User: What surface does this nanobody cover on its target, the Naegleria protein late endosomal/lysosomal adaptor and MAPK and MTOR activator 5?

Target: MDESVKQLNQQVQSQEEEILGYCCADNNGFCINSFGNLENNAEATSGYIRGILKRANRLALSNGQSNPVVVVECDSTKYILQSQDNANVCVVRKSSQNNLSSESEQEKE

Starting nanobody: QVQLVESGGGLVQAGGSLRLSCAASGFTSPILAMHWYRQAPGKEREWVAAITVSSSSTHYADSVKGRFTISRDNAKNTVYLQMNSLKPEDTAVYYCNVESDANPYSFNTYWGQGTQVTVSA

Predicted complex (target, then binder):
């Protein structure tokens, strides 16, 4: 497979799955970096990311598993949390179909 | 196999410039974001700059804003860091870091082996 074809495919997919925000916390809950829609609340967000992943790690380890992924689905966005190489990372992506937003609207009705 | 190969480091006098490159190969899933980090001896790893692939949005640590520029070459999956007005405090091993897609609810993270930058007074 030609590298040109792989590059084109990556370009098409990345246009559909834009990263809206990013935040990375150390194991003490302090912000290493952030950008996008998580930048304005980076300090608090870093604490939450670390706290969530610490508890998820305990759940996974108590059941013989490791490297959990936590997804927080909201109305039009989702937060994907993973621990990698002593970093606690959160990536924010847009829901392609806004399924959670539709469910929230139905609940209000 | 996924590989990240940094190059372009070296010895430079304060006030000088260097351009780092990170060539990414072996990816079978889309690259989402590419970063530069650095680590001086005895210190914790420090984030330097990031570029998103889809929007080419760039972001910088305060300590390098206005001096460093991150960019990428879409055709080659290569990210660059243009470092101008270098200071001795910029001396560190510089690491390339990439997030790639795994599925809609997860991602993979990769690190290069690093390239040494030494800025002499």
């Amino acid at each position: 497979m030609d590298e040109s074809v792989k590059q084109l495919n990556q370009q098409v997919q990345s246009q559909e799955e834009e990263i809206l925000g990013y935040c990375c916390a150390d194991n003490n809950g302090f912000c290493i970096n952030s950008f996008g829609n998580l930048e304005n609340n980076a300090e608090a967000t870093s604490g939450y990311i670390r706290g969530i992943l610490k508890r998820a790690n305990r759940l996974a380890l108590s059941n013989g598993q490791s490297n959990p992924v936590v997804v927080v689905e909201c109305d039009s966005t989702k937060y994907i949390l993973q621990s990698q190489d002593n970093a606690n990372v959160c990536v924010v992506r847009k829901s392609s179909q806004n399924n959670l937003s539709s469910e929230s609207e139905q609940e209000k009705e | 196999q996924v590989q990240l190969v940094e190059s372009g480091g070296g010895l430079v006098q304060a006030g000088g410039s260097l351009r780092l490159s990170c060539a990414a190969s072996g990816f079978t899933s889309p690259i989402l974001a590419m970063h530069w980090y650095r680590q001086a001896p005895g210190k914790e790893r420090e984030w330097v700059a990031a570029i998103t692939v889809s929007s080419s949005s760039t972001h910088y640590a305060d300590s390098v804003k206005g001096r460093f520029t991150i960019s990428r070459d879409n055709a080659k999956n290569t990210v660059y860091l243009q470092m101008n007005s270098l200071k001795p405090e910029d001396t560190a091993v510089y690491y390339c870091n990439v997030e790639s897609d795994a599925n809609p609810y997860s991602f993979n993270t990769y690190w290069g082996q690093g390239t040494q930058v030494t800025v002499s007074a």

Model: The site spans several strands and nearby loops, with greasy, polar and charged side chains. All structures and effects here are a model's predictions, plausible but untested. Numbering is sequential along each chain, with no antibody scheme.

User: The first candidate is E99Y, in the binder's CDR3. The start has no reliable pose, so Glu99 has no assigned contacts. Which way does this push binding?

Model: Downward, by prediction. The pose stays uncertain, so no contact explains the drop. The start remains the working design.

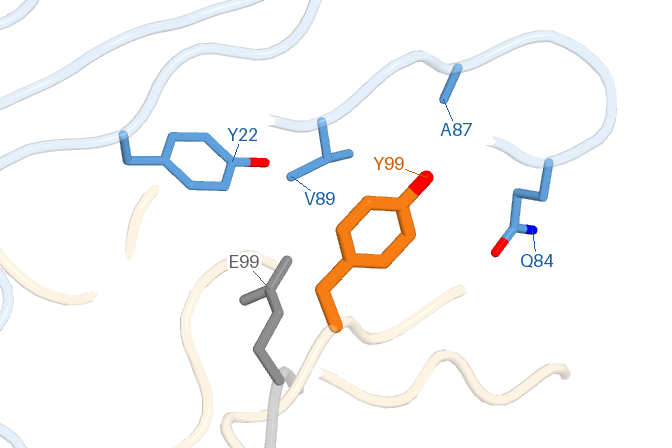
E99Y near target Tyr22, Gln84, Ala87 and Val89, with the old side chain gray, the new one orange and the target's residues blue. These views use one predicted model apiece and draw its polar contacts as dashes; some don't hold up in repeat predictions, and the text doesn't count them.

User: Suppose D101E goes into CDR3, where Asp101 likewise has no assigned partner. What happens?

Model: Predicted binding improves. A credible pose appears, with Glu101 forming a salt bridge to the target's Arg93. The extra methylene probably brings the negative charge within reach. This becomes the working design.

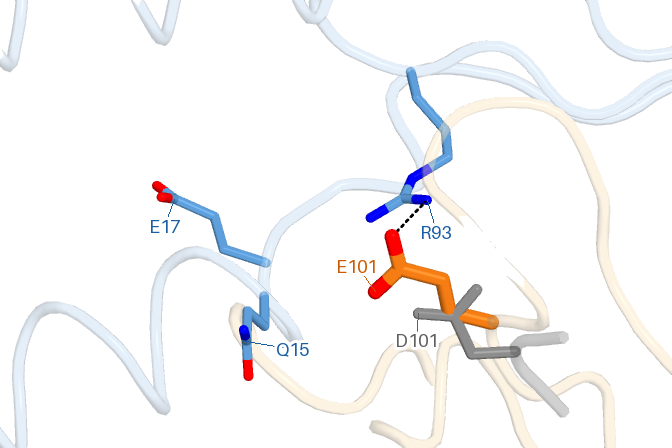
D101E with target Gln15, Glu17 and Arg93.

User: Binder Thr52, in CDR2, grazes target Ile19 and Phe35, while Glu101 holds that bridge. Do T52I and E101D together improve affinity?

Model: No, predicted affinity drops sharply, and the pose becomes uncertain. Shortening the acid plausibly undoes the bridge, though isoleucine may share the blame.

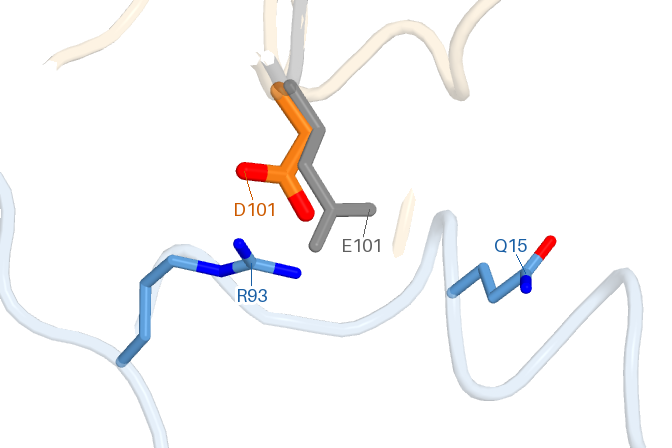
E101D laid onto the earlier pose, beside target Gln15 and Arg93.

User: What is your estimate for E101Q alone, again replacing the partner of target Arg93?

Model: It weakens binding, by this estimate, and leaves no dependable pose. Glutamine has glutamate's length without its charge, suggesting that reach alone is insufficient. Glu101 stays.

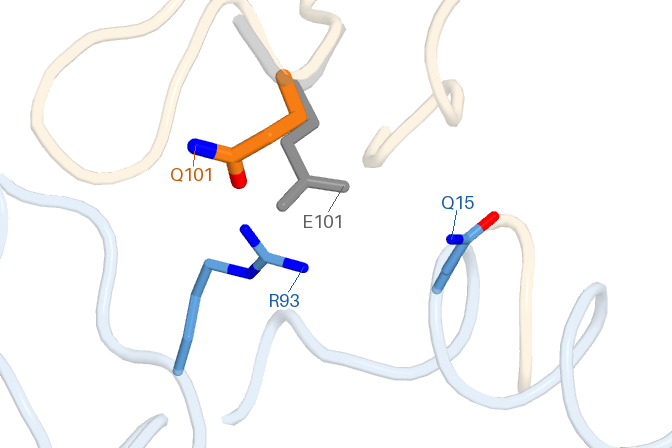
E101Q laid onto the earlier pose, beside target Gln15 and Arg93.

User: Binder Glu99 now just brushes target Tyr22. If we make E99Y on this background, do we lose affinity?

Model: Yes, predicted affinity falls steeply, and the model cannot place the binder reliably. The ring may be hard to accommodate among its present neighbours, but the contacts don't establish that.

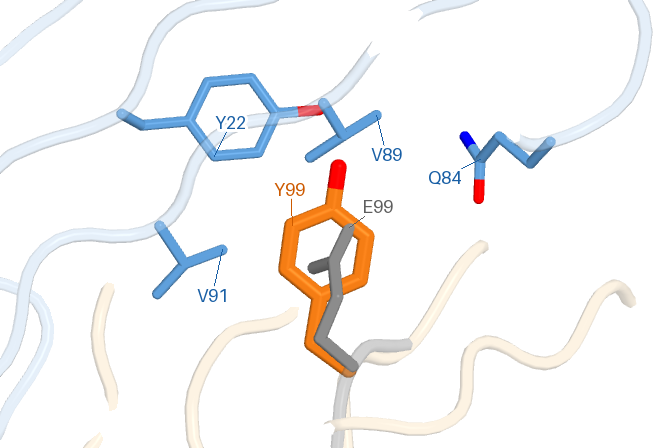
E99Y laid onto the earlier pose, among target Tyr22, Gln84, Val89 and Val91.

User: Binder Leu32, in CDR1, rests on target Ile19. Thr109, in CDR3, lies against and hydrogen-bonds to target Gln84. Where do L32F and T109G send binding?

Model: Far downward in the prediction, with no trustworthy pose. Phenylalanine could crowd its site, while glycine removes a contacting side chain and loosens the backbone. Either could be responsible.

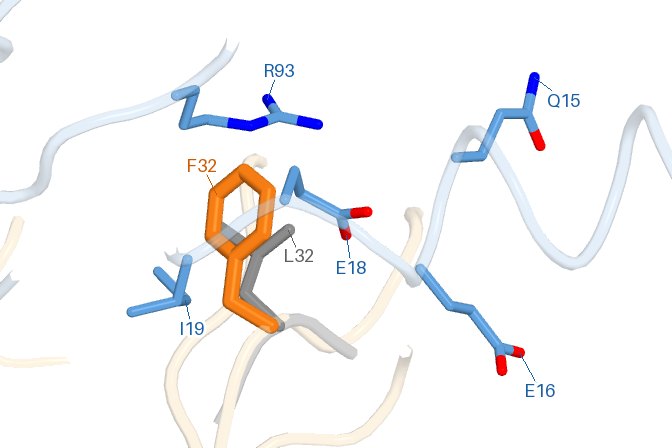
L32F laid onto the earlier pose, with target Gln15, Glu16, Glu18, Ile19 and Arg93.

User: Suppose we introduce E101K and S106N. Binder Glu101 pairs with target Arg93, and Ser106, also in CDR3, sits against target Val69.

Model: Binding would probably weaken, and the pose is again unresolved. Lysine would bring a positive charge toward arginine, a likely penalty, but asparagine's part cannot be separated.

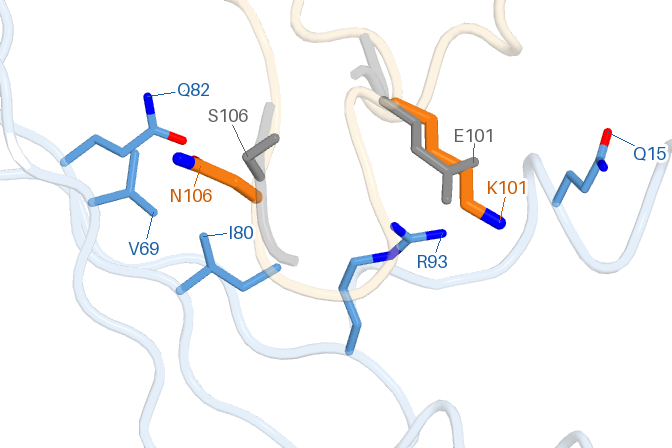
S106N and E101K laid onto the earlier pose, with target Gln15, Val69, Ile80, Gln82 and Arg93.

User: Binder Tyr105, in CDR3, leans on target Val71 and Lys78. Does Y105N improve affinity?

Model: Yes, predicted affinity improves. Asn105 still meets Val71 and now hydrogen-bonds to Lys78, although binder His35 loses contact with target Phe35. A compact amide seems to suit the lysine's charged tip better than a large ring does. Asn105 joins the working design.

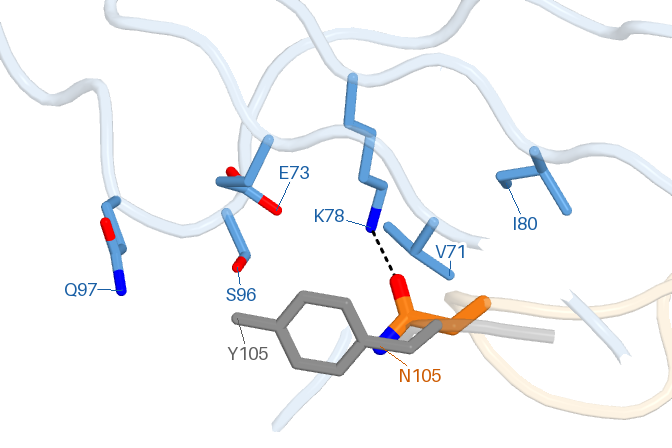
Y105N with target Val71, Glu73, Lys78, Ile80, Ser96 and Gln97.

User: Binder Thr109 lies against target Gln84. Would you estimate that T109F strengthens, weakens or preserves binding?

Model: It roughly preserves it, by this estimate. The pose shifts, Phe109 spreads across target Gln82, Ser83, Gln84 and Val89, and binder framework residue Trp111 gains a hydrogen bond to Gln84. The wider contact brings no clear benefit, so Thr109 stays.

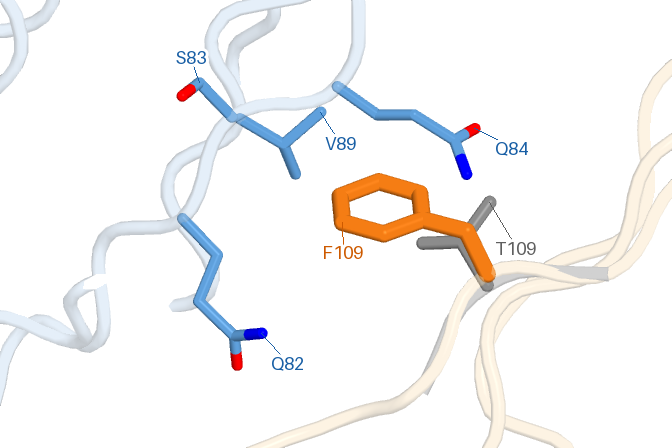
T109F with the old binder laid onto the new pose, beside target Gln82, Ser83, Gln84 and Val89.

User: If E101P replaces the acid bridging to target Arg93, do we lose affinity?

Model: Yes, predicted affinity falls. Pro101 only skims target Ile19, and the binder shifts. Its Pro30, Arg45 and Ala50 find target Gln11, Asn86 and Asn33, respectively, while its His35, Trp47 and His59 leave target Tyr22, Asn33 and Phe35. The missing bridge probably helped anchor the pose.

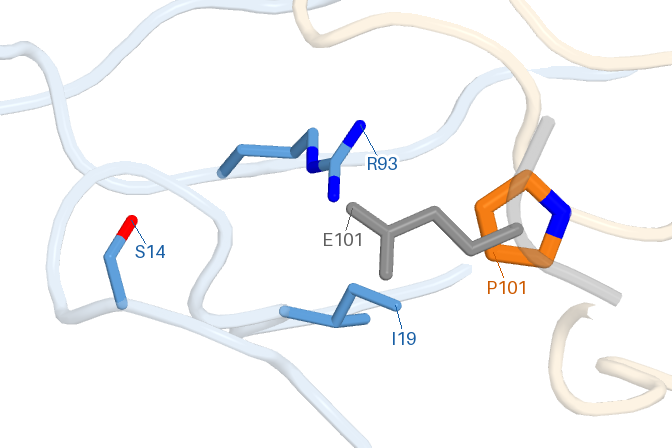
E101P with target Ser14, Ile19 and Arg93.

User: Binder Glu99 now presses on and hydrogen-bonds to target Tyr22, and Asn103, in CDR3, lightly touches target Arg93. Which way do E99S and N103G move binding?

Model: Steeply downward, the model predicts, and no convincing pose remains. Serine may fall short of Tyr22, and glycine may make the loop too flexible. The pair doesn't reveal which matters.

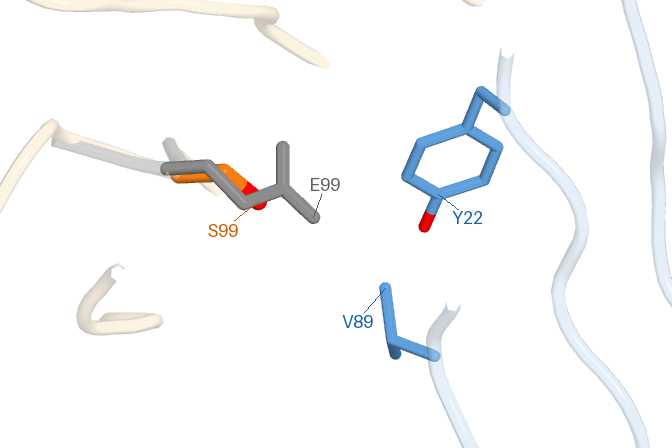
E99S with target Tyr22 and Val89.

User: Suppose we combine H35M in CDR1 with S55Q in CDR2. Binder His35 contacts target Tyr22, while Ser55 has no consistent partner.

Model: Binding would likely improve. Met35 lies against both target Tyr22 and Phe35. Gln55 hydrogen-bonds to the backbone of target Gln15, rests on target Glu17 and bonds to it through its own backbone. Binder Thr52 also gains packing and a hydrogen bond with Glu17. Flexible, greasy methionine plausibly suits the rings, and glutamine reaches the polar loop, but neither earns sole credit. Both enter the working design.

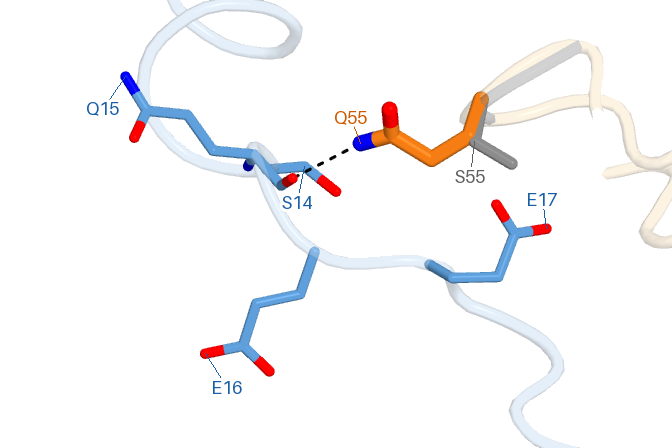
S55Q with the old binder laid onto the new pose, beside target Ser14, Gln15, Glu16 and Glu17.

User: Binder Pro104, in CDR3, makes a backbone hydrogen bond to target Lys78. Does P104S raise affinity?

Model: No, predicted affinity drops greatly. Ser104 keeps that bond, but binder Met35 leaves target Phe35, and Gln55 loses its backbone bond to target Glu17. Proline's rigidity may hold CDR3 in a shape that seats the other loops.

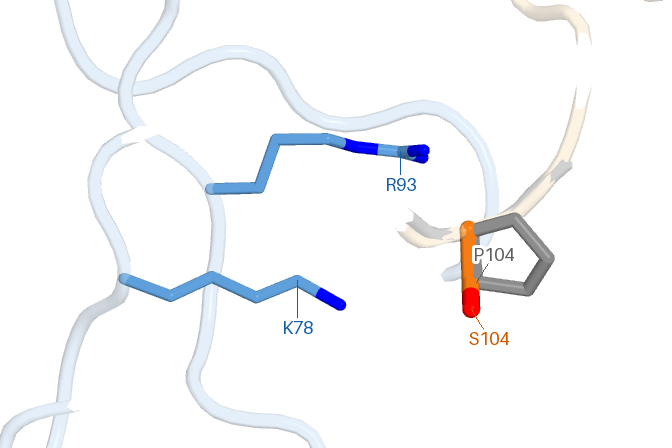
P104S with target Lys78 and Arg93.

User: In the binder's CDR2, Ala50 sits on target Phe35 and Ser57 grazes target Glu17. What is your estimate for A50L with S57A?

Model: Much weaker binding, by this estimate, without a reliable pose. Leucine may be too large for the space against Phe35, though losing serine's hydroxyl could also matter.

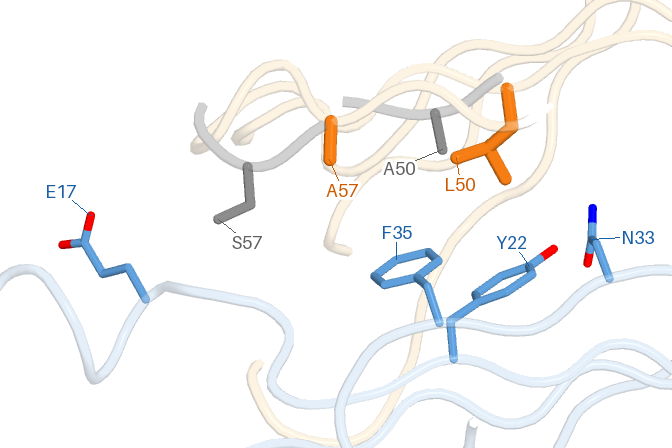
A50L and S57A with target Glu17, Tyr22, Asn33 and Phe35.

User: Binder Glu99 and Thr109 now pack against and hydrogen-bond to target Tyr22 and Gln84, respectively. If we make E99Y and T109F together, do we lose affinity?

Model: No, the prediction is that we gain it. Tyr99 keeps both interactions with Tyr22 and also reaches target Val89. Phe109 rests on Gln84 without threonine's hydrogen bond, while binder Trp111 supplies one. Earlier, E99Y alone lowers predicted binding twice and T109F changes little, so the rings may help each other or depend on the intervening replacements. Both join the working design.

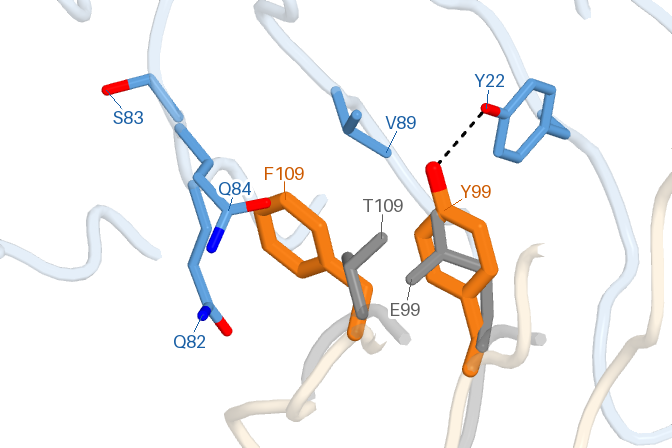
E99Y and T109F with target Tyr22, Gln82, Ser83, Gln84 and Val89.

User: Binder Gln55 rests on target Glu17 and bonds to it through its backbone. Pro104's backbone now bonds to target Lys78 and Arg93. Where do Q55S and P104S take binding?

Model: Downward, in the model. Ser104 retains both bonds, but Ser55 has no lasting contact, and binder Thr52 loses its hydrogen bond to Glu17. A weaker hold on that loop and a looser CDR3 may both contribute. The working design is unchanged.

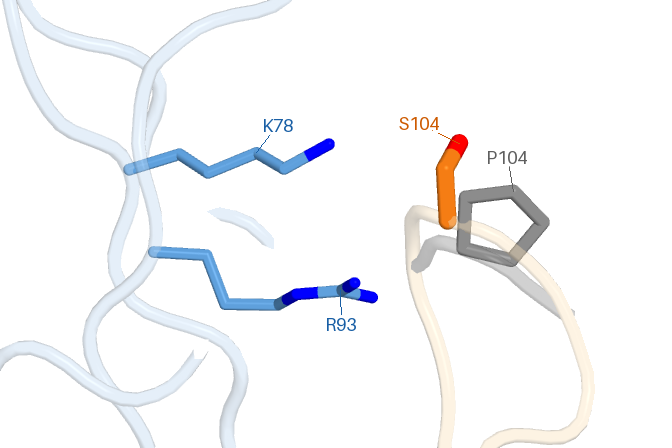
P104S with target Lys78 and Arg93.

User: Which design comes out best overall?

Model: The one carrying H35M, S55Q, E99Y, D101E, Y105N and T109F. It has a confidently modelled interface and far better predicted binding than the start.

Its sequence: QVQLVESGGGLVQAGGSLRLSCAASGFTSPILAMMWYRQAPGKEREWVAAITVSQSSTHYADSVKGRFTISRDNAKNTVYLQMNSLKPEDTAVYYCNVYSEANPNSFNFYWGQGTQVTVSA

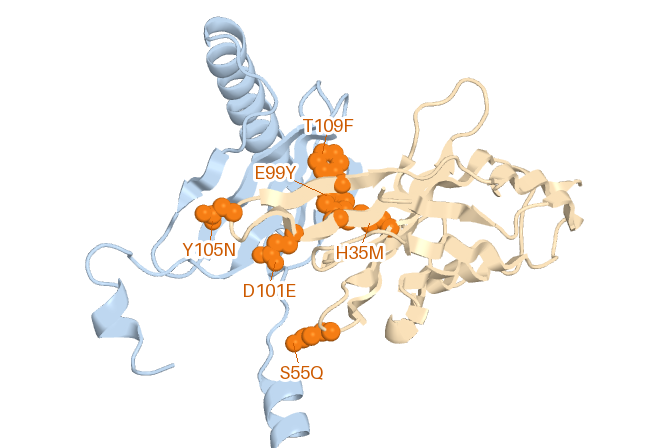
The final complex, with the target pale blue, the binder pale orange and side chains that differ from the start as orange spheres.

User: What does this target want from a binder?

Model: In CDR3, the predictions favor a long acid at 101 for target Arg93, a rigid proline at 104, and a compact amide at 105 for target Lys78. Binder Phe107 covers target Ile80, Gln82, Val89 and Val91, though no candidate tests it. Aromatics at 99 and 109, facing target Tyr22 and Gln84, are favored as a pair on the later background.

Elsewhere, they favor greasy Met35 against target Tyr22 and Phe35, together with polar Gln55, which joins binder Thr52 at target Glu17. Binder Ala50 and His59 also cover Phe35, Trp47 meets target Asn33, and Leu32 meets target Ile19.

They argue against shortening or removing the acid at 101, putting serine at 104, or adding Tyr99 without the accompanying replacements. Extra bulk at 32 or 50 and glycine at 103 or 109 also look risky, although each appears only alongside another replacement.